Client: My target is a thioredoxin from Prevotellaceae, and my design is a 93-residue minibinder.

Target sequence: MMNAKEINHKEFEKLVGAGSLKDFTFAGSKPAIVDFYAPWCSYCTALAPIFEELAGKYGQVADFYKADIEASPELESKFNIRTIPTLLFAQAGAEPVLMLGTMNRQQLEEKIKEIFKL

Starting design: NLSKGERERIEEIRRRYKRLVFKFGNELAVAVQNLASDEEIEELFKEYGKRLKEEGPITEREFENLMKDTRELLPDLKAYFKRERAEREEKNQ

Computed backbone of the complex, before any changes:
Amino acid sequence: MMNAKEINHKEFEKLVGAGSLKDFTFAGSKPAIVDFYAPWCSYCTALAPIFEELAGKYGQVADFYKADIEASPELESKFNIRTIPTLLFAQAGAEPVLMLGTMNRQQLEEKIKEIFKL
Amino acid sequence: NLSKGERERIEEIRRRYKRLVFKFGNELAVAVQNLASDEEIEELFKEYGKRLKEEGPITEREFENLMKDTRELLPDLKAYFKRERAEREEKNQ
């Protein structure tokens, strides 16, 4: 069973939200993390098992999504993504945060708890 | 009208180009994270600039804009990693 859900641009708007970073309308019922990746990216491949593990651990309090930016170039353009993996942290009542996804497990877990106040 | 083979070839070229653009951005981010010198950063611009100009399916103007936009990433990357280092040091206290 996959803990993180693969989404495209249409699903992103439905499940996470719409708009720019500075004018974002969050659509989720829980805080959301999106891993923007590409299949050929070695850093992305290294992050994937870490992201999946944390999705299992925190799935009850946050939604974990993955989006292939080659399959959904609208997301690359919308967030001006120039490095991958890139992580988007989104939640109600706060401006979304983009972070470089070149983190180890401990670093990512700490960011999840800090940003989502867990 | 393009044949299936020609469309596949064009798509492969575009995919290779996109990968090179992202590799450039990733290498720049790693260099800034590791406090690379201005000379080391300029070497990355030279290396990737040459490859992007030679391999890219883009106009000279598009290439110039890409290089300018990538250079404009530098201050944002520097600020990002400066903040990251400060946060890491605070947590290690």
């Amino acid at each position: 069973m996959m803990n993180a859900k693969e989404i495209n641009h249409k699903e992103f708007e439905k499940l996470v939200g719409a708009g720019s970073l500075k004018d974002f309308t969050f659509a989720g019922s829980k805080p959301a993390i999106v891993d923007f990746y590409a299949p050929w990216c070695s850093y992305c491949t290294a992050l994937a098992p870490i992201f999946e593990e944390l999705a299992g651990k925190y799935g009850q309090v946050a939604d974990f999504y993955k989006a292939d930016i080659e399959a959904s170039p609208e997301l690359e353009s919308k967030f001006n993504i120039r490095t991958i993996p890139t992580l988007l942290f989104a939640q109600a009542g706060a401006e979304p945060v983009l972070m470089l996804g070149t983190m180890n497990r401990q670093q990512l877990e700490e960011k999840i708890k800090e940003i989502f106040k867990l | 009208n393009l044949s299936k083979g020609e469309r596949e070839r064009i798509e492969e070229i575009r995919r290779r180009y996109k990968r090179l653009v992202f590799k450039f951005g990733n290498e720049l981010a790693v260099a800034v994270q590791n406090l690379a010198s201005d000379e080391e950063i300029e070497e990355l611009f030279k290396e990737y600039g040459k490859r992007l100009k030679e391999e890219g399916p883009i106009t000279e103007r598009e290439f110039e804009n890409l290089m300018k936009d990538t250079r404009e990433l530098l201050p944002d990357l520097k600020a990002y990693f400066k903040r990251e280092r400060a946060e890491r040091e605070e947590k290690n206290q």

Where is the site?

Consultant: It spans target loops around W40, R82 and T102, the strand carrying L100, and neighboring helices. The binder meets it with helices 1 and 3. All structures and binding effects here are computed, not measured.

Client: What does G25R do? That helix 1 glycine only grazes target R82 and T83.

Consultant: It is predicted to stabilize the complex and becomes the best design so far. R25 packs against target R82, probably supplying surface that glycine lacks, despite the like charges. Binder Q33 gains hydrogen bonds to target T102, while binder T70 loses its bond to R82.

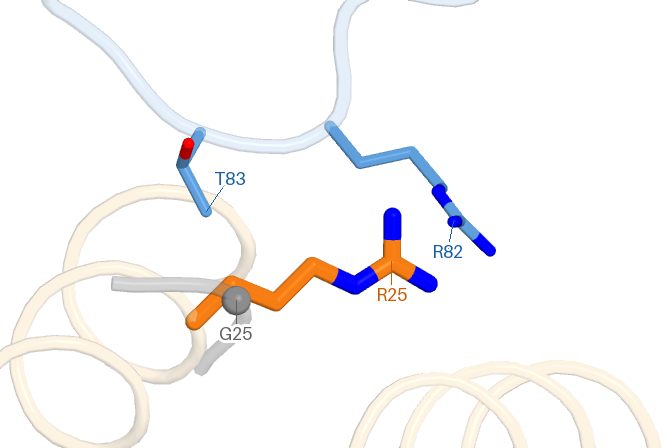
G25R near target R82 and T83, with the old side chain gray, the new one orange and target residues blue. Here and below, any dashes link polar atoms that lie close in one sampled model; the text goes by what most predictions agree on, which may be fewer bonds.

Client: Building on G25R, what about F22H? In helix 1, F22 nestles among target W40, I69, E76 and I81 through I84.

Consultant: The calculation strongly disfavors it. Histidine hydrogen-bonds to target E76 but keeps only the W40 packing, and is probably too small and polar for this largely hydrophobic pocket.

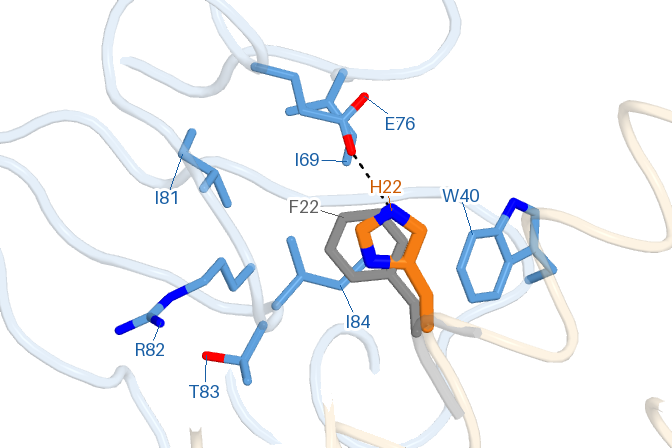
F22H amid target W40, I69, E76 and I81 through I84.

Client: And K18H/E27A in helix 1? K18 forms a salt bridge with target E76, and E27 brushes target Y43.

Consultant: The pair is predicted to be very damaging. H18 trades the bridge for a hydrogen bond and packing, while A27 and binder N26 lose touch with Y43. Either mutation could be responsible.

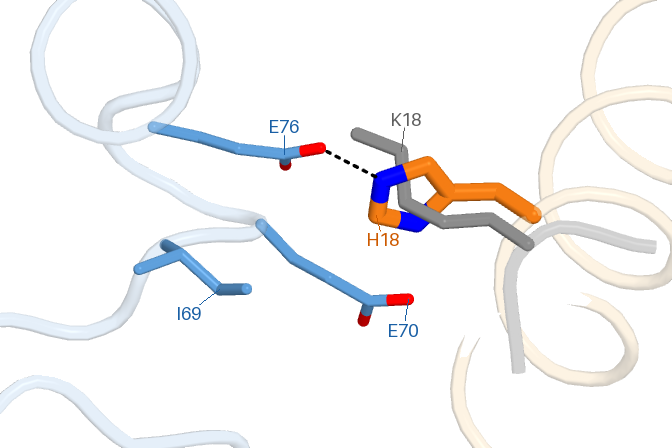
K18H beside target I69, E70 and E76.

Client: How does Q33K/F81H fare? Q33 hydrogen-bonds to target T102, and F81 in helix 3 rests on target L100.

Consultant: It is predicted to destabilize the complex greatly. Both new residues barely reach the target. Binder L77 now packs on L100, apparently too little to replace the lost polar and hydrophobic contacts.

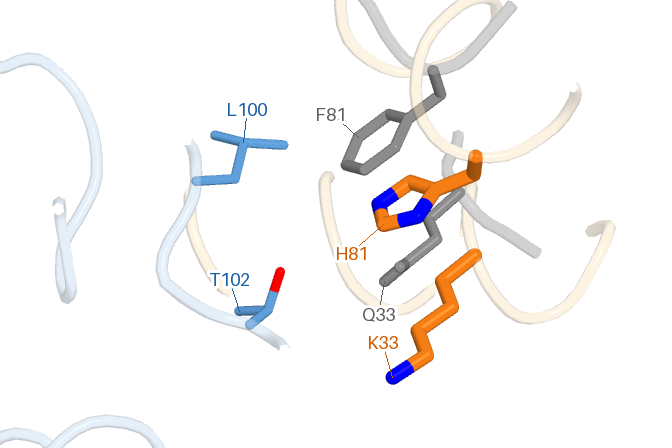
Q33K/F81H near target L100 and T102.

Client: What about K18G/Y80N? K18 pairs with target E76; Y80 in helix 3 covers target M99 and L100 and hydrogen-bonds to the L100 backbone.

Consultant: This variant is strongly disfavored, and the calculation finds no reliable binding arrangement. Shortening both side chains may remove support from both helices, but their effects cannot be separated.

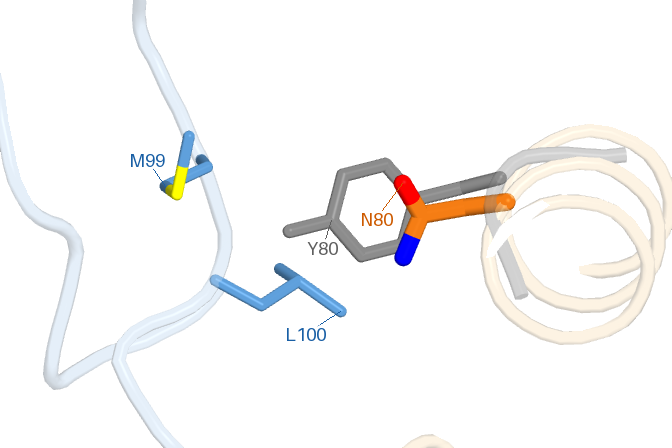
Y80N beside target M99 and L100.

Client: Suppose the F81 ring on target L100 gives way to leucine, F81L?

Consultant: That is predicted to be highly deleterious. L81 makes no lasting contact, and binder Y80 loses its backbone hydrogen bond. Hydrophobicity alone seems insufficient without the ring's reach.

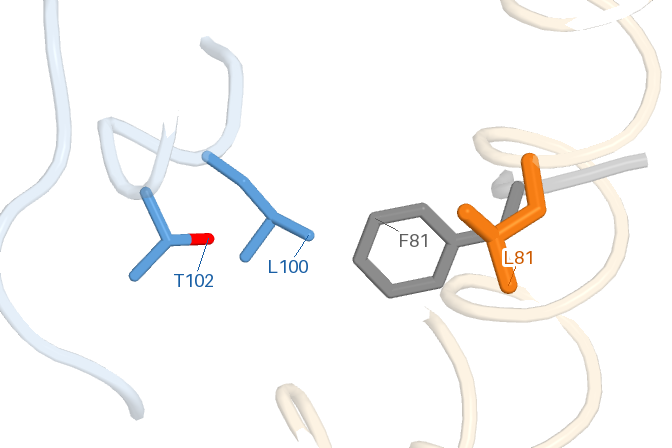
F81L near target L100 and T102.

Client: And Y80R, replacing the tyrosine over target M99 and L100?

Consultant: A large destabilization is predicted. Arginine only skims M99, and binder E84 loses its salt bridge to target K111. A flexible, charged chain is probably a poor cover for this nonpolar strand.

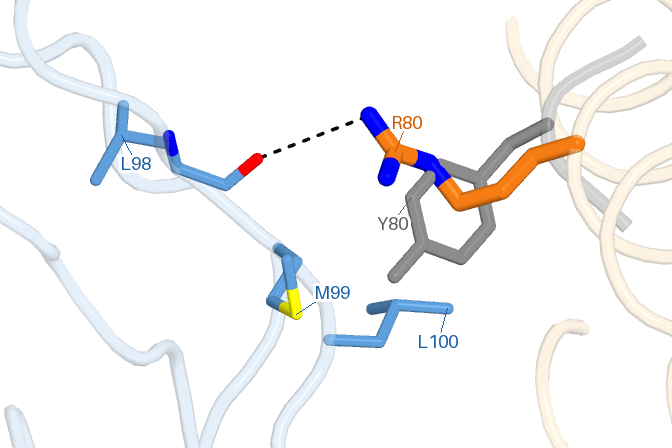
Y80R beside target L98, M99 and L100.

Client: R25 lies against target R82. What does R25E do?

Consultant: The calculation disfavors it heavily. Despite its opposite charge, glutamate hardly touches target R82 or T83, suggesting that packing matters more here than charge pairing.

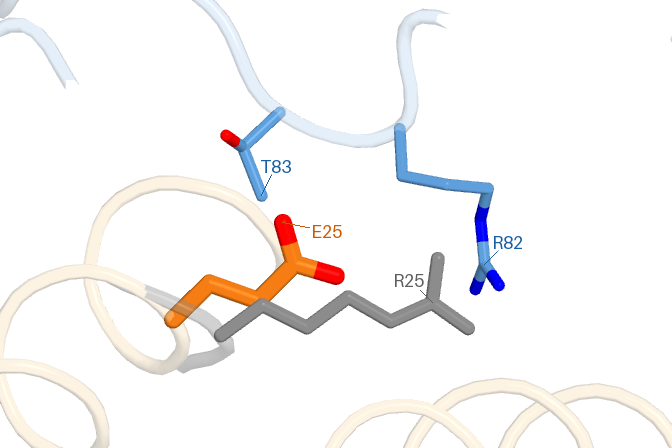
R25E near target R82 and T83, with the old binder overlaid on the new pose.

Client: What about K18M, at the salt bridge to target E76?

Consultant: It is predicted to be severely damaging. Methionine barely meets E76, and binder Q33 loses its bonds to target T102. With a similar length retained, the missing charge is the likely cause.

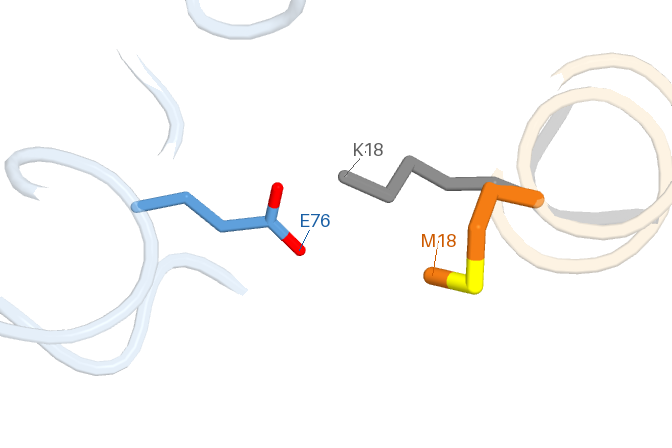
K18M beside target E76.

Client: And F22Q, in the pocket between target W40 and I84?

Consultant: Glutamine is strongly disfavored by the calculation. Like histidine, it packs only on W40 and hydrogen-bonds to target E76, which apparently cannot repay the lost hydrophobic contact.

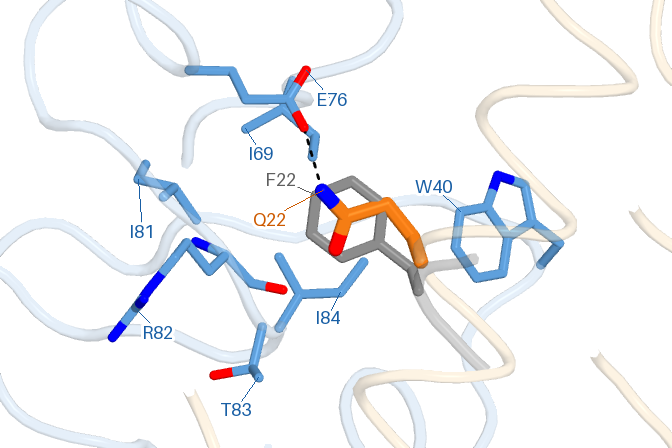
F22Q amid target W40, I69, E76 and I81 through I84.

Client: How about R25M/E84D? R25 leans on target R82, and E84 in helix 3 pairs with target K111.

Consultant: Together they are predicted to be deleterious. M25 only grazes R82, and D84 loses the bridge, perhaps because it is shorter. Binder N26 regains packing on target T83. Neither mutation can be singled out.

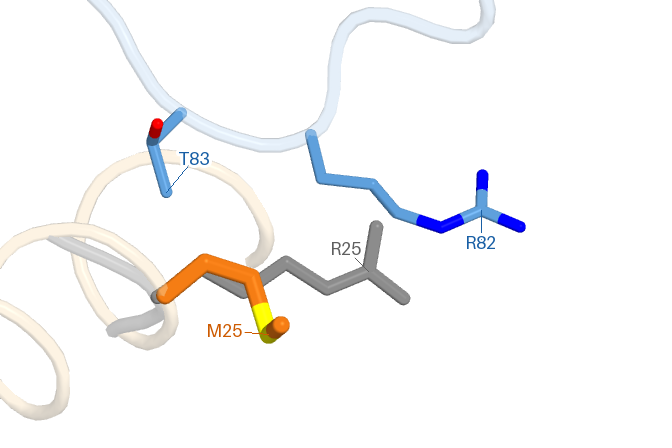
R25M near target R82 and T83.

Client: What of Q33Y/L73T? Q33 hydrogen-bonds to target T102, and L73 in helix 3 packs against target R82.

Consultant: The calculation strongly disfavors the combination and yields no trustworthy pose. There are therefore no new contacts to interpret, and the cause stays open.

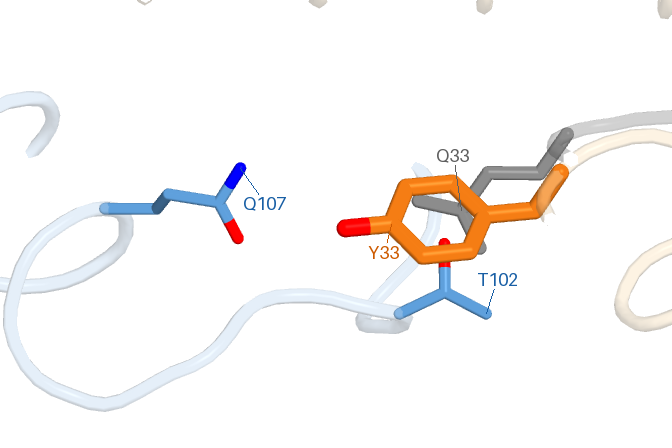
Q33Y near target T102 and Q107.

Client: V30 in helix 1 sits on target Y43. What happens with V30A?

Consultant: It is predicted to destabilize the complex. Alanine still packs on Y43, so no vanished contact explains this; it may simply cover less of the ring.

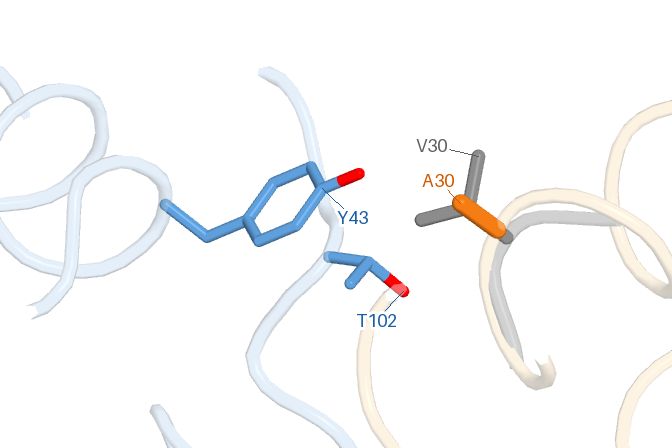
V30A near target Y43 and T102.

Client: And R15Y, where the helix 1 arginine just brushes target E70?

Consultant: The prediction is that it is very damaging. Tyrosine also barely touches E70, but nearby contacts rearrange: binder R19 replaces K18 as the partner of target E76, and binder N26 moves from target Y43 to W40. The harm may come indirectly from that shift.

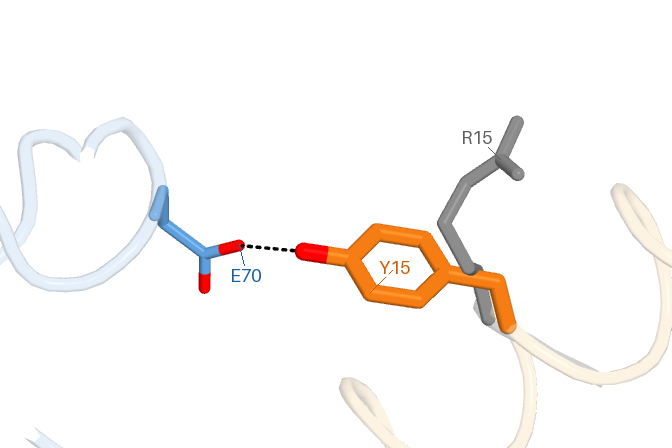
R15Y near target E70, with the old binder overlaid on the new pose.

Client: What about F22Y/E84G? F22 fills the pocket beside target W40, and E84 bridges to target K111.

Consultant: This pair is predicted to be highly deleterious. Y22 keeps the packing and adds hydrogen bonds to target E76 and the I81 backbone. G84 loses its bridge, and binder K91 loses one to target E114. Glycine may loosen helix 3, or the hydroxyl may be costly to bury; this variant cannot distinguish them.

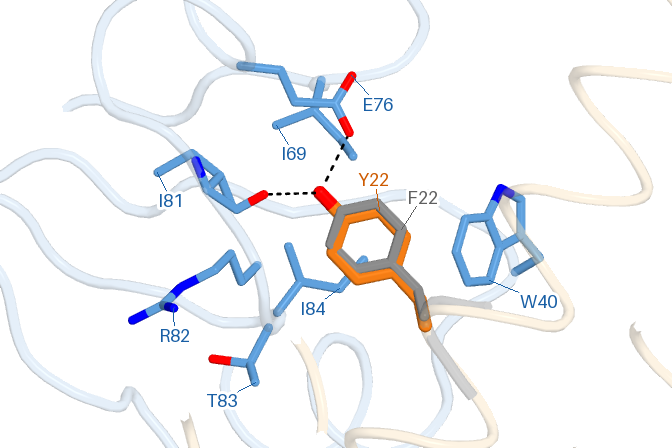
F22Y amid target W40, I69, E76 and I81 through I84.

Client: And E27D/A29M in helix 1? E27 lightly touches target Y43, and A29 target T83.

Consultant: The calculation favors the pair, which joins G25R in the best design so far. D27 hydrogen-bonds to Y43, while M29 packs on target T83, L100 and G101, probably filling space alanine leaves empty. Either or both could supply the gain.

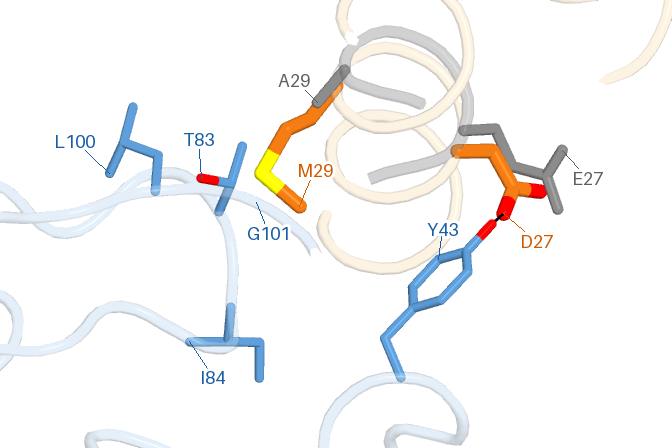
E27D/A29M among target Y43, T83, I84, L100 and G101.

Client: G56 lies in a binder loop with no steady contact to the target. What does G56F do?

Consultant: It is predicted to be advantageous and is carried forward. F56 makes no steady contact either, though binder R25 gains a hydrogen bond to the target R82 backbone and binder L73 leaves R82. The contacts offer no direct explanation; an effect on the binder's own shape is possible.

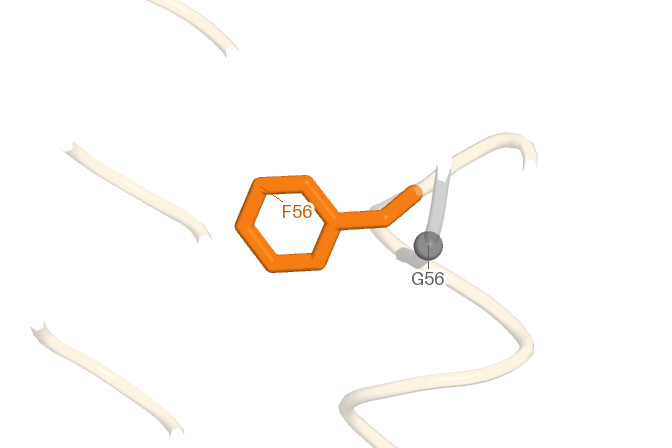
G56F, with no target residue close enough to be drawn.

Client: On that background, what about K18L, at the bridge to target E76?

Consultant: A large destabilization is predicted. Leucine makes no stable contact, and binder Q33 loses its bond to the target T102 backbone, though binder L73 returns to R82. As with methionine, the lost charge probably matters.

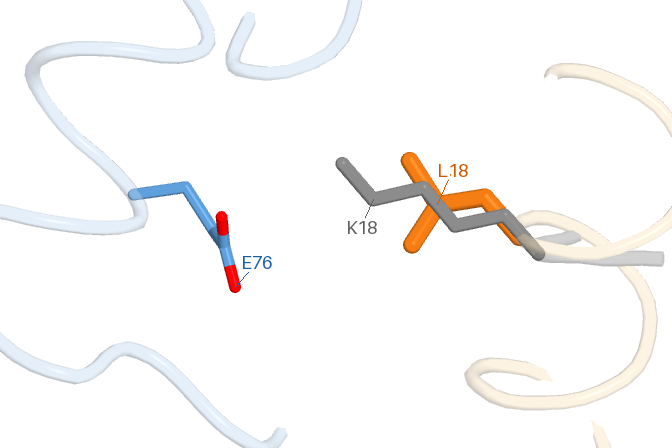
K18L beside target E76.

Client: Which design is best overall?

Consultant: G25R/E27D/A29M/G56F, which the calculation favors by a wide margin over the start, with a confidently predicted interface.

Final design: NLSKGERERIEEIRRRYKRLVFKFRNDLMVAVQNLASDEEIEELFKEYGKRLKEEFPITEREFENLMKDTRELLPDLKAYFKRERAEREEKNQ

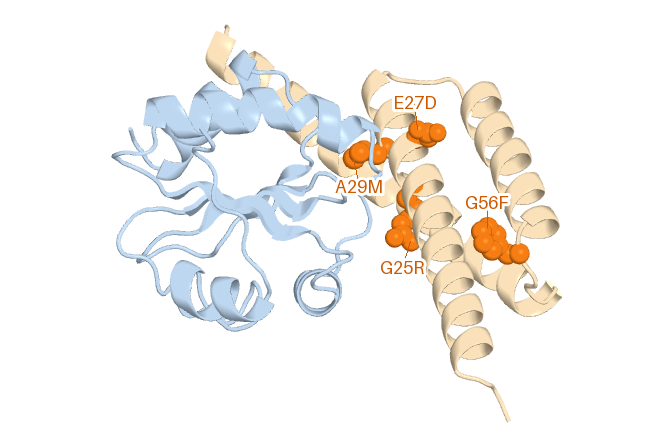
The final complex, with the target pale blue, the binder pale orange and side chains differing from the start as orange spheres.

Client: So what does this target want from a binder?

Consultant: The predictions favor aromatic anchors: binder F22 in the pocket between target W40 and I84, and binder Y80 and F81 over target L100. Around them, they favor lysine at binder position 18 for target E76, arginine at 25 against target R82, and valine over alanine at 30 on target Y43.

The favored design also has binder D27 bonding to target Y43, binder M29 on target T83 and L100, binder Q33 bonding to target T102, and binder E84 reaching target K111, though none is assessed alone. Away from the interface, phenylalanine is favored at binder position 56.

The predictions argue against trading the binder's aromatic anchors for polar or smaller side chains, removing the charge at 18, putting tyrosine at 15, or choosing glutamate at 25 merely because an arginine faces it.